Target, methylated-DNA--protein-cysteine methyltransferase from Bacillota: MEPIHKTIDSPVGPLKITADDHGLISIEFSEGEPDEGPGHHIIDETSSQLLEYFKGERKSFNLPLRLEGTPFQKEVWTSLQEIPYGTTASYQEVAEKIRRPKAVRALGQANKANRFPIVIPCHRVIGKNNQLTGYAGKQVDKKAVLLELEKAFCN

Starting minibinder: MDLRELLRLLRIVLRNKKYRELAEKVLRRAERGDELAWIALFEWLKFKSKIIREEKAERGEPEDDQ

Here is the predicted structure of the unmutated complex.
């Protein structure tokens, strides 16, 4: 069956949600317009949990993710989900937690390959200089906004 | 960031009894933070004001002045 899509509004811009009957396929930062999308229980549940998160009412997600990647990537993504809401970890700290202290660069690549931003909290991992991704200069750094909102809701 | 728009959005969200406490938390974070924290507040306020407008329309209530 062909995947289905829905775009929702958020404080970090439109989010395109893609799913099929087996699970959630991806969440993408998009420039498209919000839409109603087709009725589908995985799309609807994902939209609901994201809305709750942005309202400050939800701090963790329970969604059927279709994780596709190497064993190393899956290990990284699993460890990211253990970083508590409103907190951060360095790339080195994550690498040490998965017992791969020399794999920081590869871990950074796995973090960038995350198809489920927000739900798998790649925004909670920060670089050596405490820099967030988004050096483009003309767009608001979406990871930074997510982290600031989480920190505000925790206090 | 347009300060007049920020203040307008703040008024809208802070008047809403349902969201006032949360808006105050985000504002306090921005007041203690840097430019990034203020950007996050502004984006969140834009989002929340749209939610407030939609909820009022669903109940048939008058829209807040813009």
């Amino acid at each position: 069956m062909e995947p289905i899509h829905k775009t929702i509004d958020s404080p970090v811009g439109p989010l395109k949600i893609t799913a099929d009957d087996h699970g959630l396929i991806s969440i993408e930062f998009s420039e498209g317009e919000p839409d109603e999308g087709p009725g589908h229980h995985i799309i609807d549940e994902t939209s609901s949990q994201l809305l709750e998160y942005f309202k400050g009412e939800r701090k963790s997600f329970n969604l059927p993710l279709r994780l596709e990647g190497t064993p190393f990537q899956k290990e990284v993504w699993t460890s990211l989900q253990e970083i508590p809401y409103g907190t951060t970890a360095s790339y080195q700290e994550v690498a040490e937690k998965i017992r791969r202290p020399k794999a920081v660069r590869a871990l950074g690549q796995a973090n960038k390959a995350n198809r489920f931003p927000i739900v798998i909290p790649c925004h909670r991992v920060i670089g050596k200089n405490n820099q967030l991704t988004g050096y483009a200069g003309k767009q608001v750094d979406k990871k930074a906004v997510l982290l600031e909102l989480e920190k505000a809701f925790c206090n | 960031m347009d300060l007049r728009e920020l203040l307008r959005l703040l008024r809208i969200v802070l008047r809403n009894k349902k969201y006032r406490e949360l808006a105050e938390k985000v504002l306090r974070r921005a007041e203690r933070g840097d430019e990034l924290a203020w950007i996050a507040l502004f984006e969140w306020l834009k989002f929340k004001s749209k939610i407030i407008r939609e909820e009022k329309a669903e109940r048939g209530e008058p829209e807040d002045d813009q």

All structures and binding effects described here were computed, not measured.

Where L22->I was made in the binder's second helix, predicted affinity was about the same. Leucine had rested against target F153, and isoleucine did likewise, as one might expect of two hydrophobic side chains of equal size. The starting sequence remained the working design, the one on which each mutant was built until a better one replaced it.

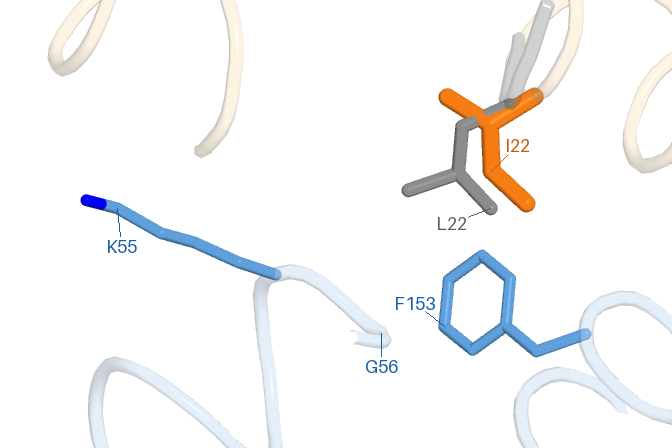
L22->I beside target K55, G56 and F153, with the old side chain in gray, the new one in orange and target residues in blue. The close-ups each come from a single predicted structure, whose polar contacts are dashed; only those that persist from model to model count as bonds in the text.

If the binder carried F47->G, the prediction said, binding would be compromised. From the third helix, F47 had lain across target loop residues D9, S10 and P11 and helical residues L51 and F54. Glycine left no side chain to cover that patch, which probably explains why the mutant could not be placed reliably on the target.

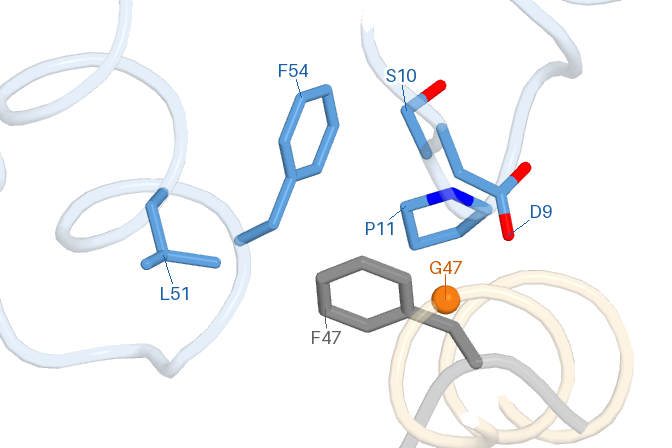
F47->G laid onto the working design's pose, with target D9, S10, P11, L51 and F54.

Compared with the working design, E55->I in the third helix was predicted to bind worse. Binder E55 had only grazed target K55, and the mutant's position was uncertain. So light a contact explains little, although losing a negative charge near a lysine may have cost some attraction.

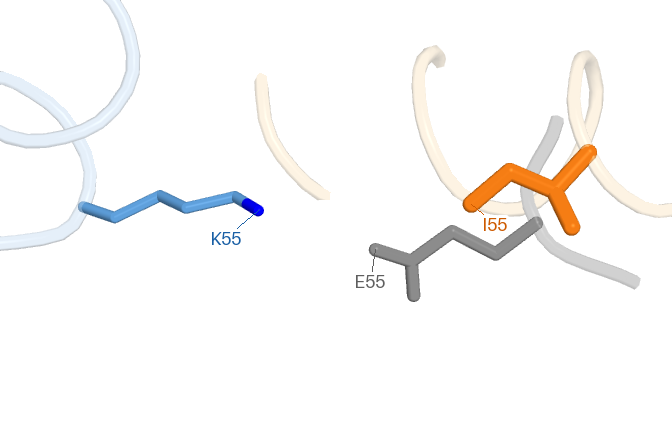
Binder change E55->I near target K55.

Predicted binding under F47->H was severely impaired. No dependable complex emerged to replace the one in which phenylalanine covered target P11, L51, F54 and their neighbors. Histidine kept a flat ring, but a smaller and more polar one, which presumably suited those hydrophobic surfaces poorly.

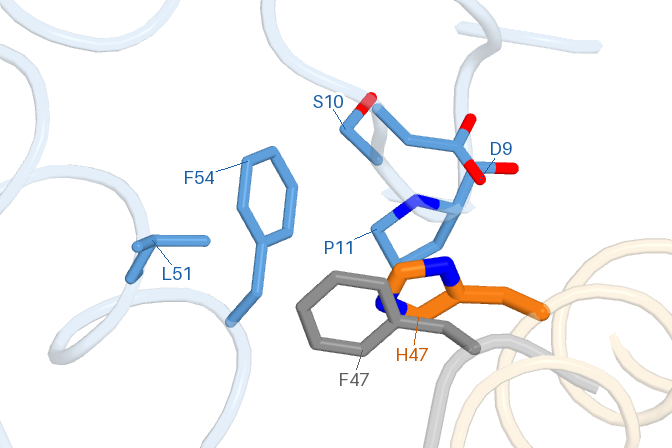
F47->H among target D9, S10, P11, L51 and F54.

The mutant R29->H + W44->V + I51->M was classed as affinity-reducing in the prediction. In the second helix, binder R29 had formed a salt bridge with target E148 and leaned on K151 and A152. In the third, W44 had hydrogen-bonded to the backbone of target F54 and pressed against L149 and F153, while binder I51 had brushed target L51 and K55. The mutant had no clear binding geometry, and the loss could not be assigned to any single change.

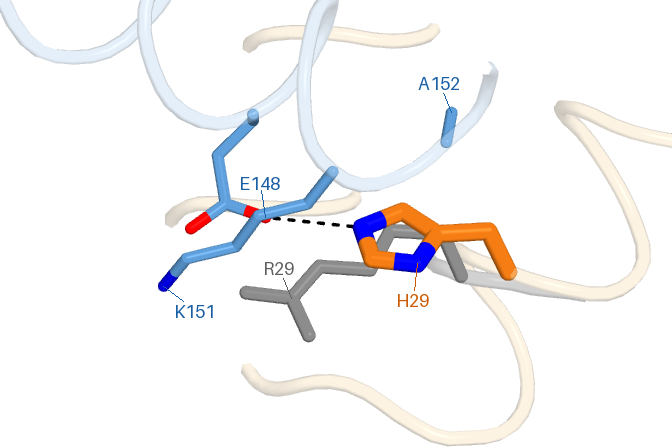
R29->H, one of this mutant's three changes, with target E148, K151 and A152.

As I read the prediction, R29->V was a loss for binding. Valine could not reproduce arginine's salt bridge to target E148, or offer it a hydrogen bond, and it had less reach toward target K151 and A152. Losing a polar partner for E148 was a plausible cause, though the modelled complex was too uncertain to confirm it.

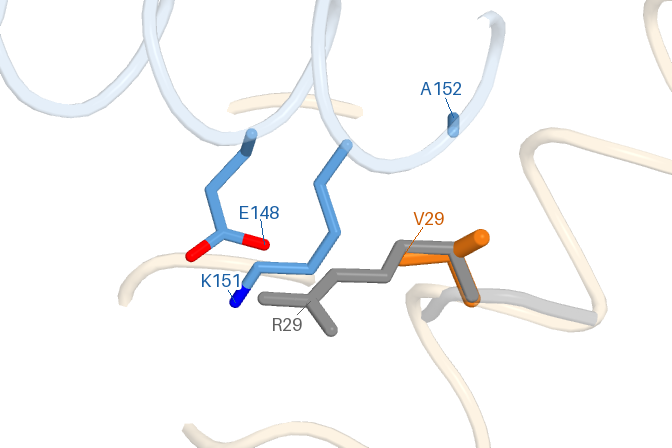
R29->V with target E148, K151 and A152.

Where L22->N was made, predicted affinity climbed. Asparagine kept leucine's contact with target F153 and added a hydrogen bond to the backbone of target K55. Neither a leucine nor an isoleucine side chain can make that bond, so it was a likely source of the gain. Elsewhere, binder K25 met target F153 and binder E43 met target P11, while binder D34 came near the like charge of target E148. This mutant became the working design.

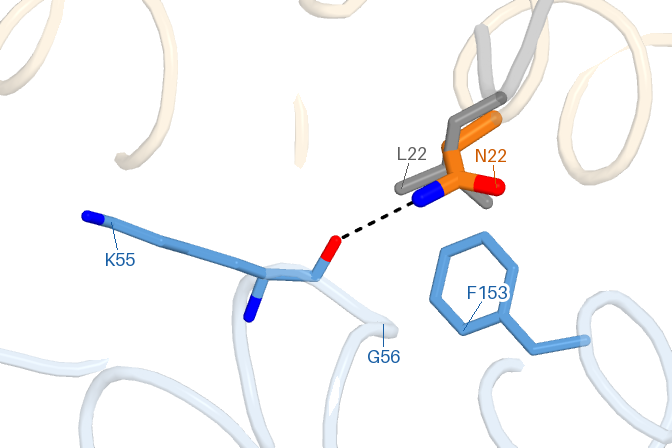
L22->N beside target K55, G56 and F153.

If D34->Y were made in a binder loop, binding was expected to suffer. The change removed the aspartate near target E148, which might have eased repulsion, but tyrosine found no lasting contact of its own. Binder E43 also lost touch with target P11, so the cost may have arisen away from the changed residue.

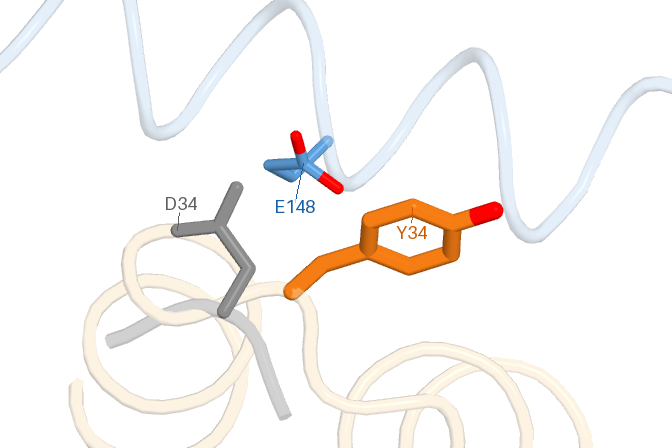
D34->Y near target E148.

Set against the working design, F47->M came out far worse in predicted binding. The phenylalanine contacts with target D9, S10, P11, L51 and F54 gave way to an unresolved arrangement. Methionine is hydrophobic but slender and flexible, suggesting that this patch needed the broad, rigid shape of the ring as well as its nonpolar character.

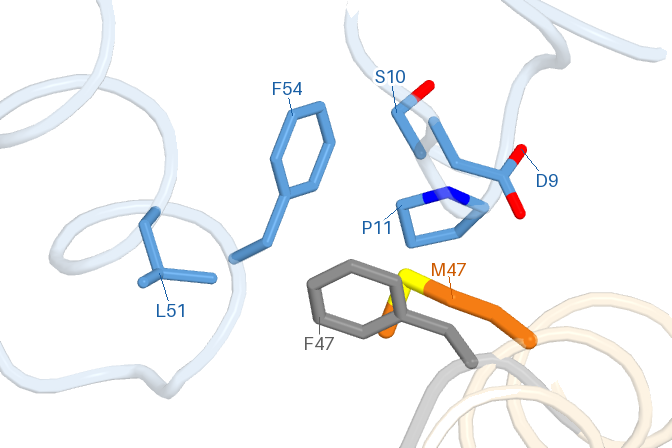
F47->M among target D9, S10, P11, L51 and F54.

Modelled binding under Y19->W, in the second helix, was impaired. Tyrosine had only skimmed target K55 and E57, whereas tryptophan settled against K55. However, the contact between binder E43 and target P11 disappeared again. The larger ring may have gained local contact at the expense of the overall fit.

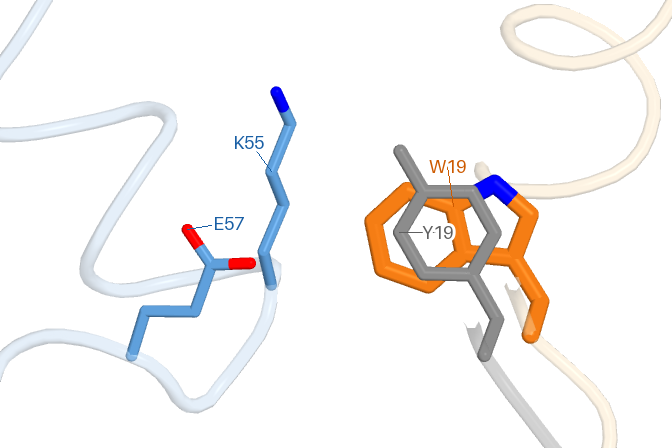
Y19->W with target K55 and E57.

The prediction classed K25->Y as strongly affinity-reducing. In the second helix, lysine had lain against target F153, as its long hydrocarbon stem allows. Tyrosine might have seemed a natural partner for that ring, yet the mutant had no trustworthy placement. Its stiffer bulk or the lost charge could have been responsible; the contacts did not settle which.

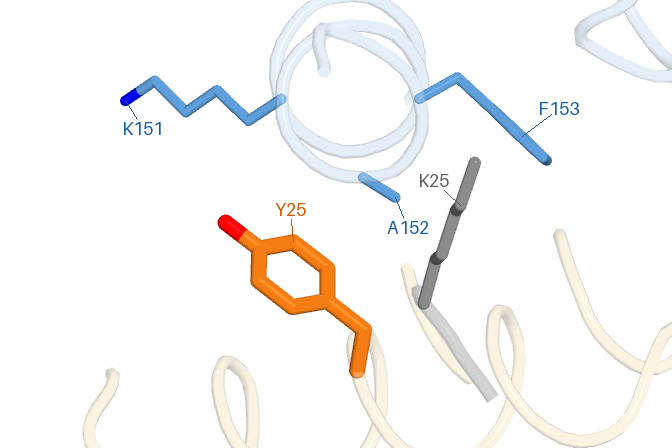
K25->Y beside target K151, A152 and F153.

To my eye, L3->R + W44->Y + F47->M was a large predicted loss. Binder L3, in the first helix, had made no persistent target contact, whereas W44 and F47 had covered much of the site around target F54. The mutant could not be positioned with confidence. F47->M had been very damaging alone and may have sufficed here, so little could be learned about the other two changes.

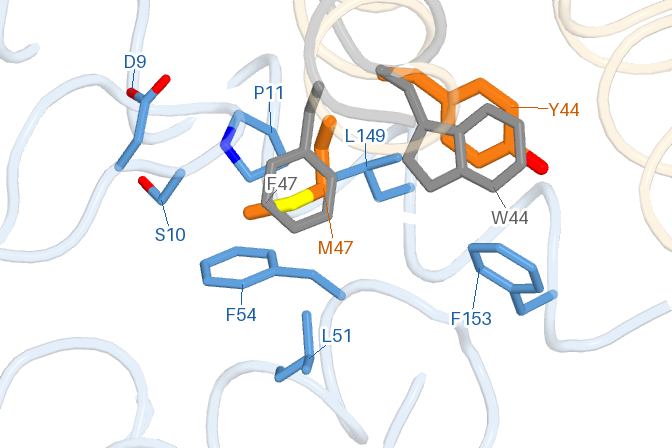
F47->M and W44->Y with target D9, S10, P11, L51, F54, L149 and F153.

Where W44->M was made, computed affinity fell. Tryptophan had supplied a wide face to target L149 and F153 and a hydrogen bond to the backbone of target F54. Methionine offered neither a ring nor a side-chain donor, and its binding geometry was uncertain. Hydrophobicity alone was apparently insufficient here too.

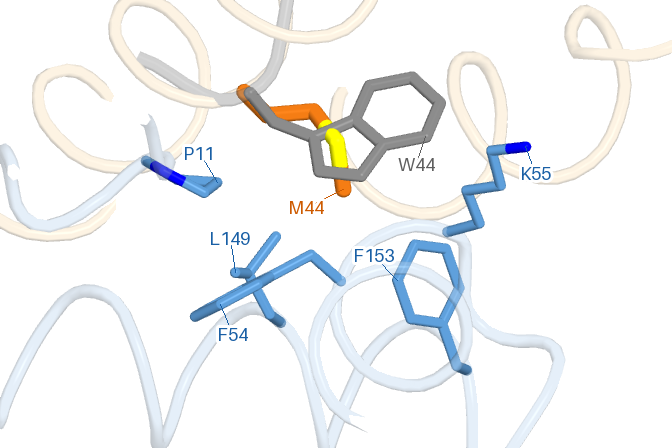
W44->M with target P11, F54, K55, L149 and F153.

If A40->Y were made, binding was expected to be badly compromised. This third-helix alanine had sat snugly against target V145 and E148, and no convincing complex was found with tyrosine. An alanine in an interface often marks where two helices approach closely, and there was probably no room for a large ring.

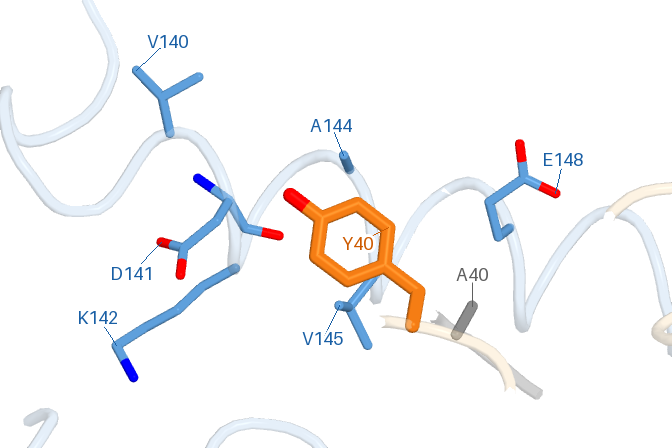
A40->Y facing target V140, D141, K142, A144, V145 and E148.

Relative to the working design, E54->K in the third helix was predicted to bind better. Glutamate had held no stable contact, while lysine just reached target E36 in a loop. The contact was faint, but replacing a negative charge with a positive one near an acidic residue plausibly improved the electrostatics. The change joined L22->N in the working design.

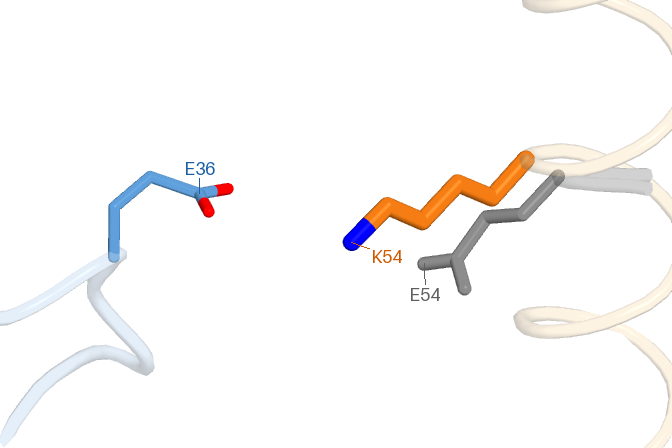
E54->K near target E36.

Computed binding under K46->I was impaired. Neither side chain at this third-helix position touched the target consistently, but binder I39 lost a contact with target V140. The effect seemed indirect, and the contacts did not reveal how it arose.

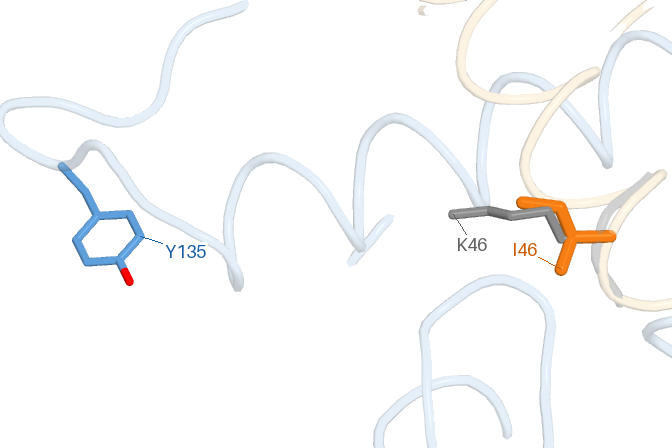
K46->I with target Y135.

On its own, R29->H was classed as affinity-enhancing in the prediction. Histidine traded the salt bridge with target E148 for hydrogen bonds to both its side chain and its backbone. It still rested on target K151 and A152, probably without arginine's repulsion from K151. Binder L36 gained contact with target E148 and binder A40 with target L149, while binder K18 no longer sat near the like charge of target K55.

The working design took up R29->H. The earlier triple mutant containing it had probably suffered from its other changes, though it had also been built on a different background.

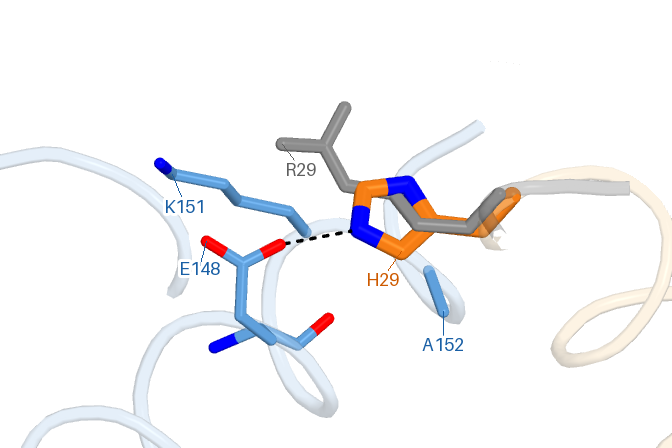
R29->H with target E148, K151 and A152.

The way I saw it, W44->Y made little difference to predicted binding. Tyrosine lost the hydrogen bond to the backbone of target F54 but stayed against L149 and F153, and binder V26 picked up a contact with target L149. Taken with the methionine result, this suggested that an aromatic face mattered more than the hydrogen bond. The working design kept W44.

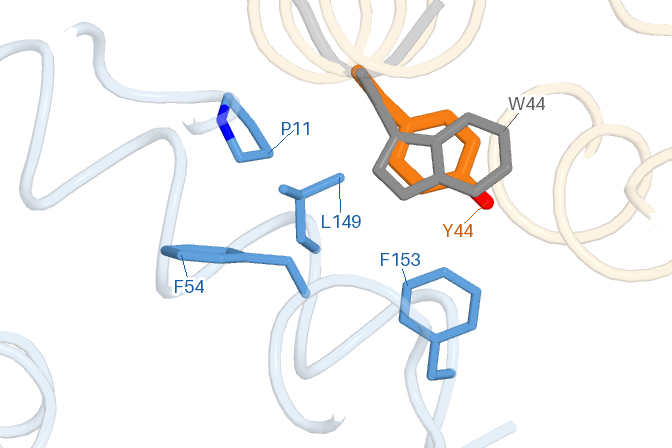
W44->Y with target P11, F54, L149 and F153.

Where L36->M + K48->M + E63->N was made, predicted affinity climbed sharply. In the third helix, M36 kept leucine's contacts with target A144 and E148, and M48 lay against target K55, which the old lysine had scarcely reached. Binder loop position 63 had no consistent contact before or after. Binder Y19 now rested on target K55 and hydrogen-bonded to it, although binder K18 returned to the vicinity of that like charge. Replacing a positive side chain beside target K55 with a nonpolar one may have helped, but none of the changes was tested alone. All three were carried forward.

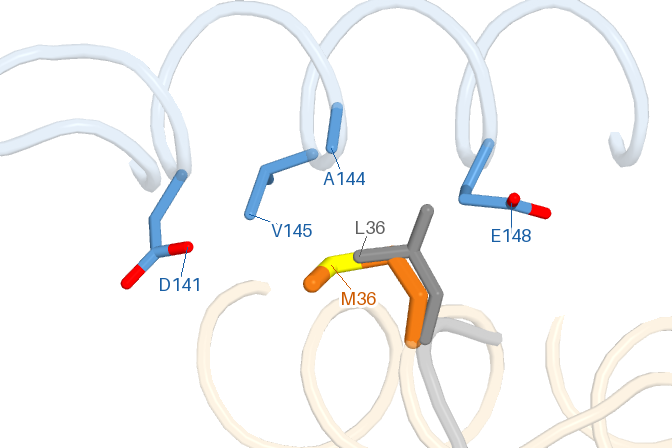
L36->M, one of this mutant's three changes, with target D141, A144, V145 and E148.

The best design overall therefore carried L22->N + R29->H + L36->M + K48->M + E54->K + E63->N. It was predicted to bind far better than the start, with a confidently modelled interface.

Its sequence: MDLRELLRLLRIVLRNKKYRENAEKVLRHAERGDEMAWIALFEWLKFMSKIIRKEKAERGEPNDDQ

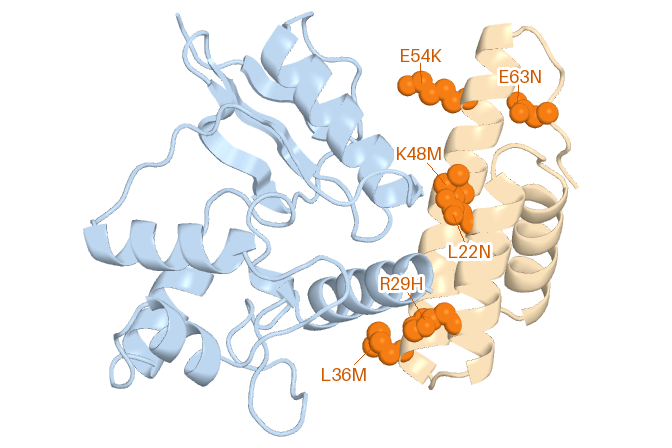
The whole final complex, with the target in pale blue, the binder in pale orange and side chains that differ from the start as orange spheres.

For this target, the predictions favored an interface built around aromatic side chains on the binder's third helix. Position 47 called for phenylalanine over target P11, L51 and F54, and position 44 for tryptophan or tyrosine against target L149 and F153. Position 40 did better with small alanine against target V145.

Around that center, they favored compact hydrogen-bonding residues on the second helix: N22 for the backbone of target K55, and H29 for target E148. Binder Y19 and K25 were worth keeping, and methionines at 36 and 48 were favored as part of a combined change. Charges at the edge were largely complementary, with binder K50, K54 and E55 forming salt bridges in the final model to target D9, E36 and K55, respectively.

The predictions argued against glycine, histidine or methionine at binder position 47, methionine at 44 and valine at 29. They also disfavored adding aromatic bulk at 19, 25, 34 or 40, and replacing binder K46 or E55 with isoleucine, even though those two had made little or no contact when they were changed.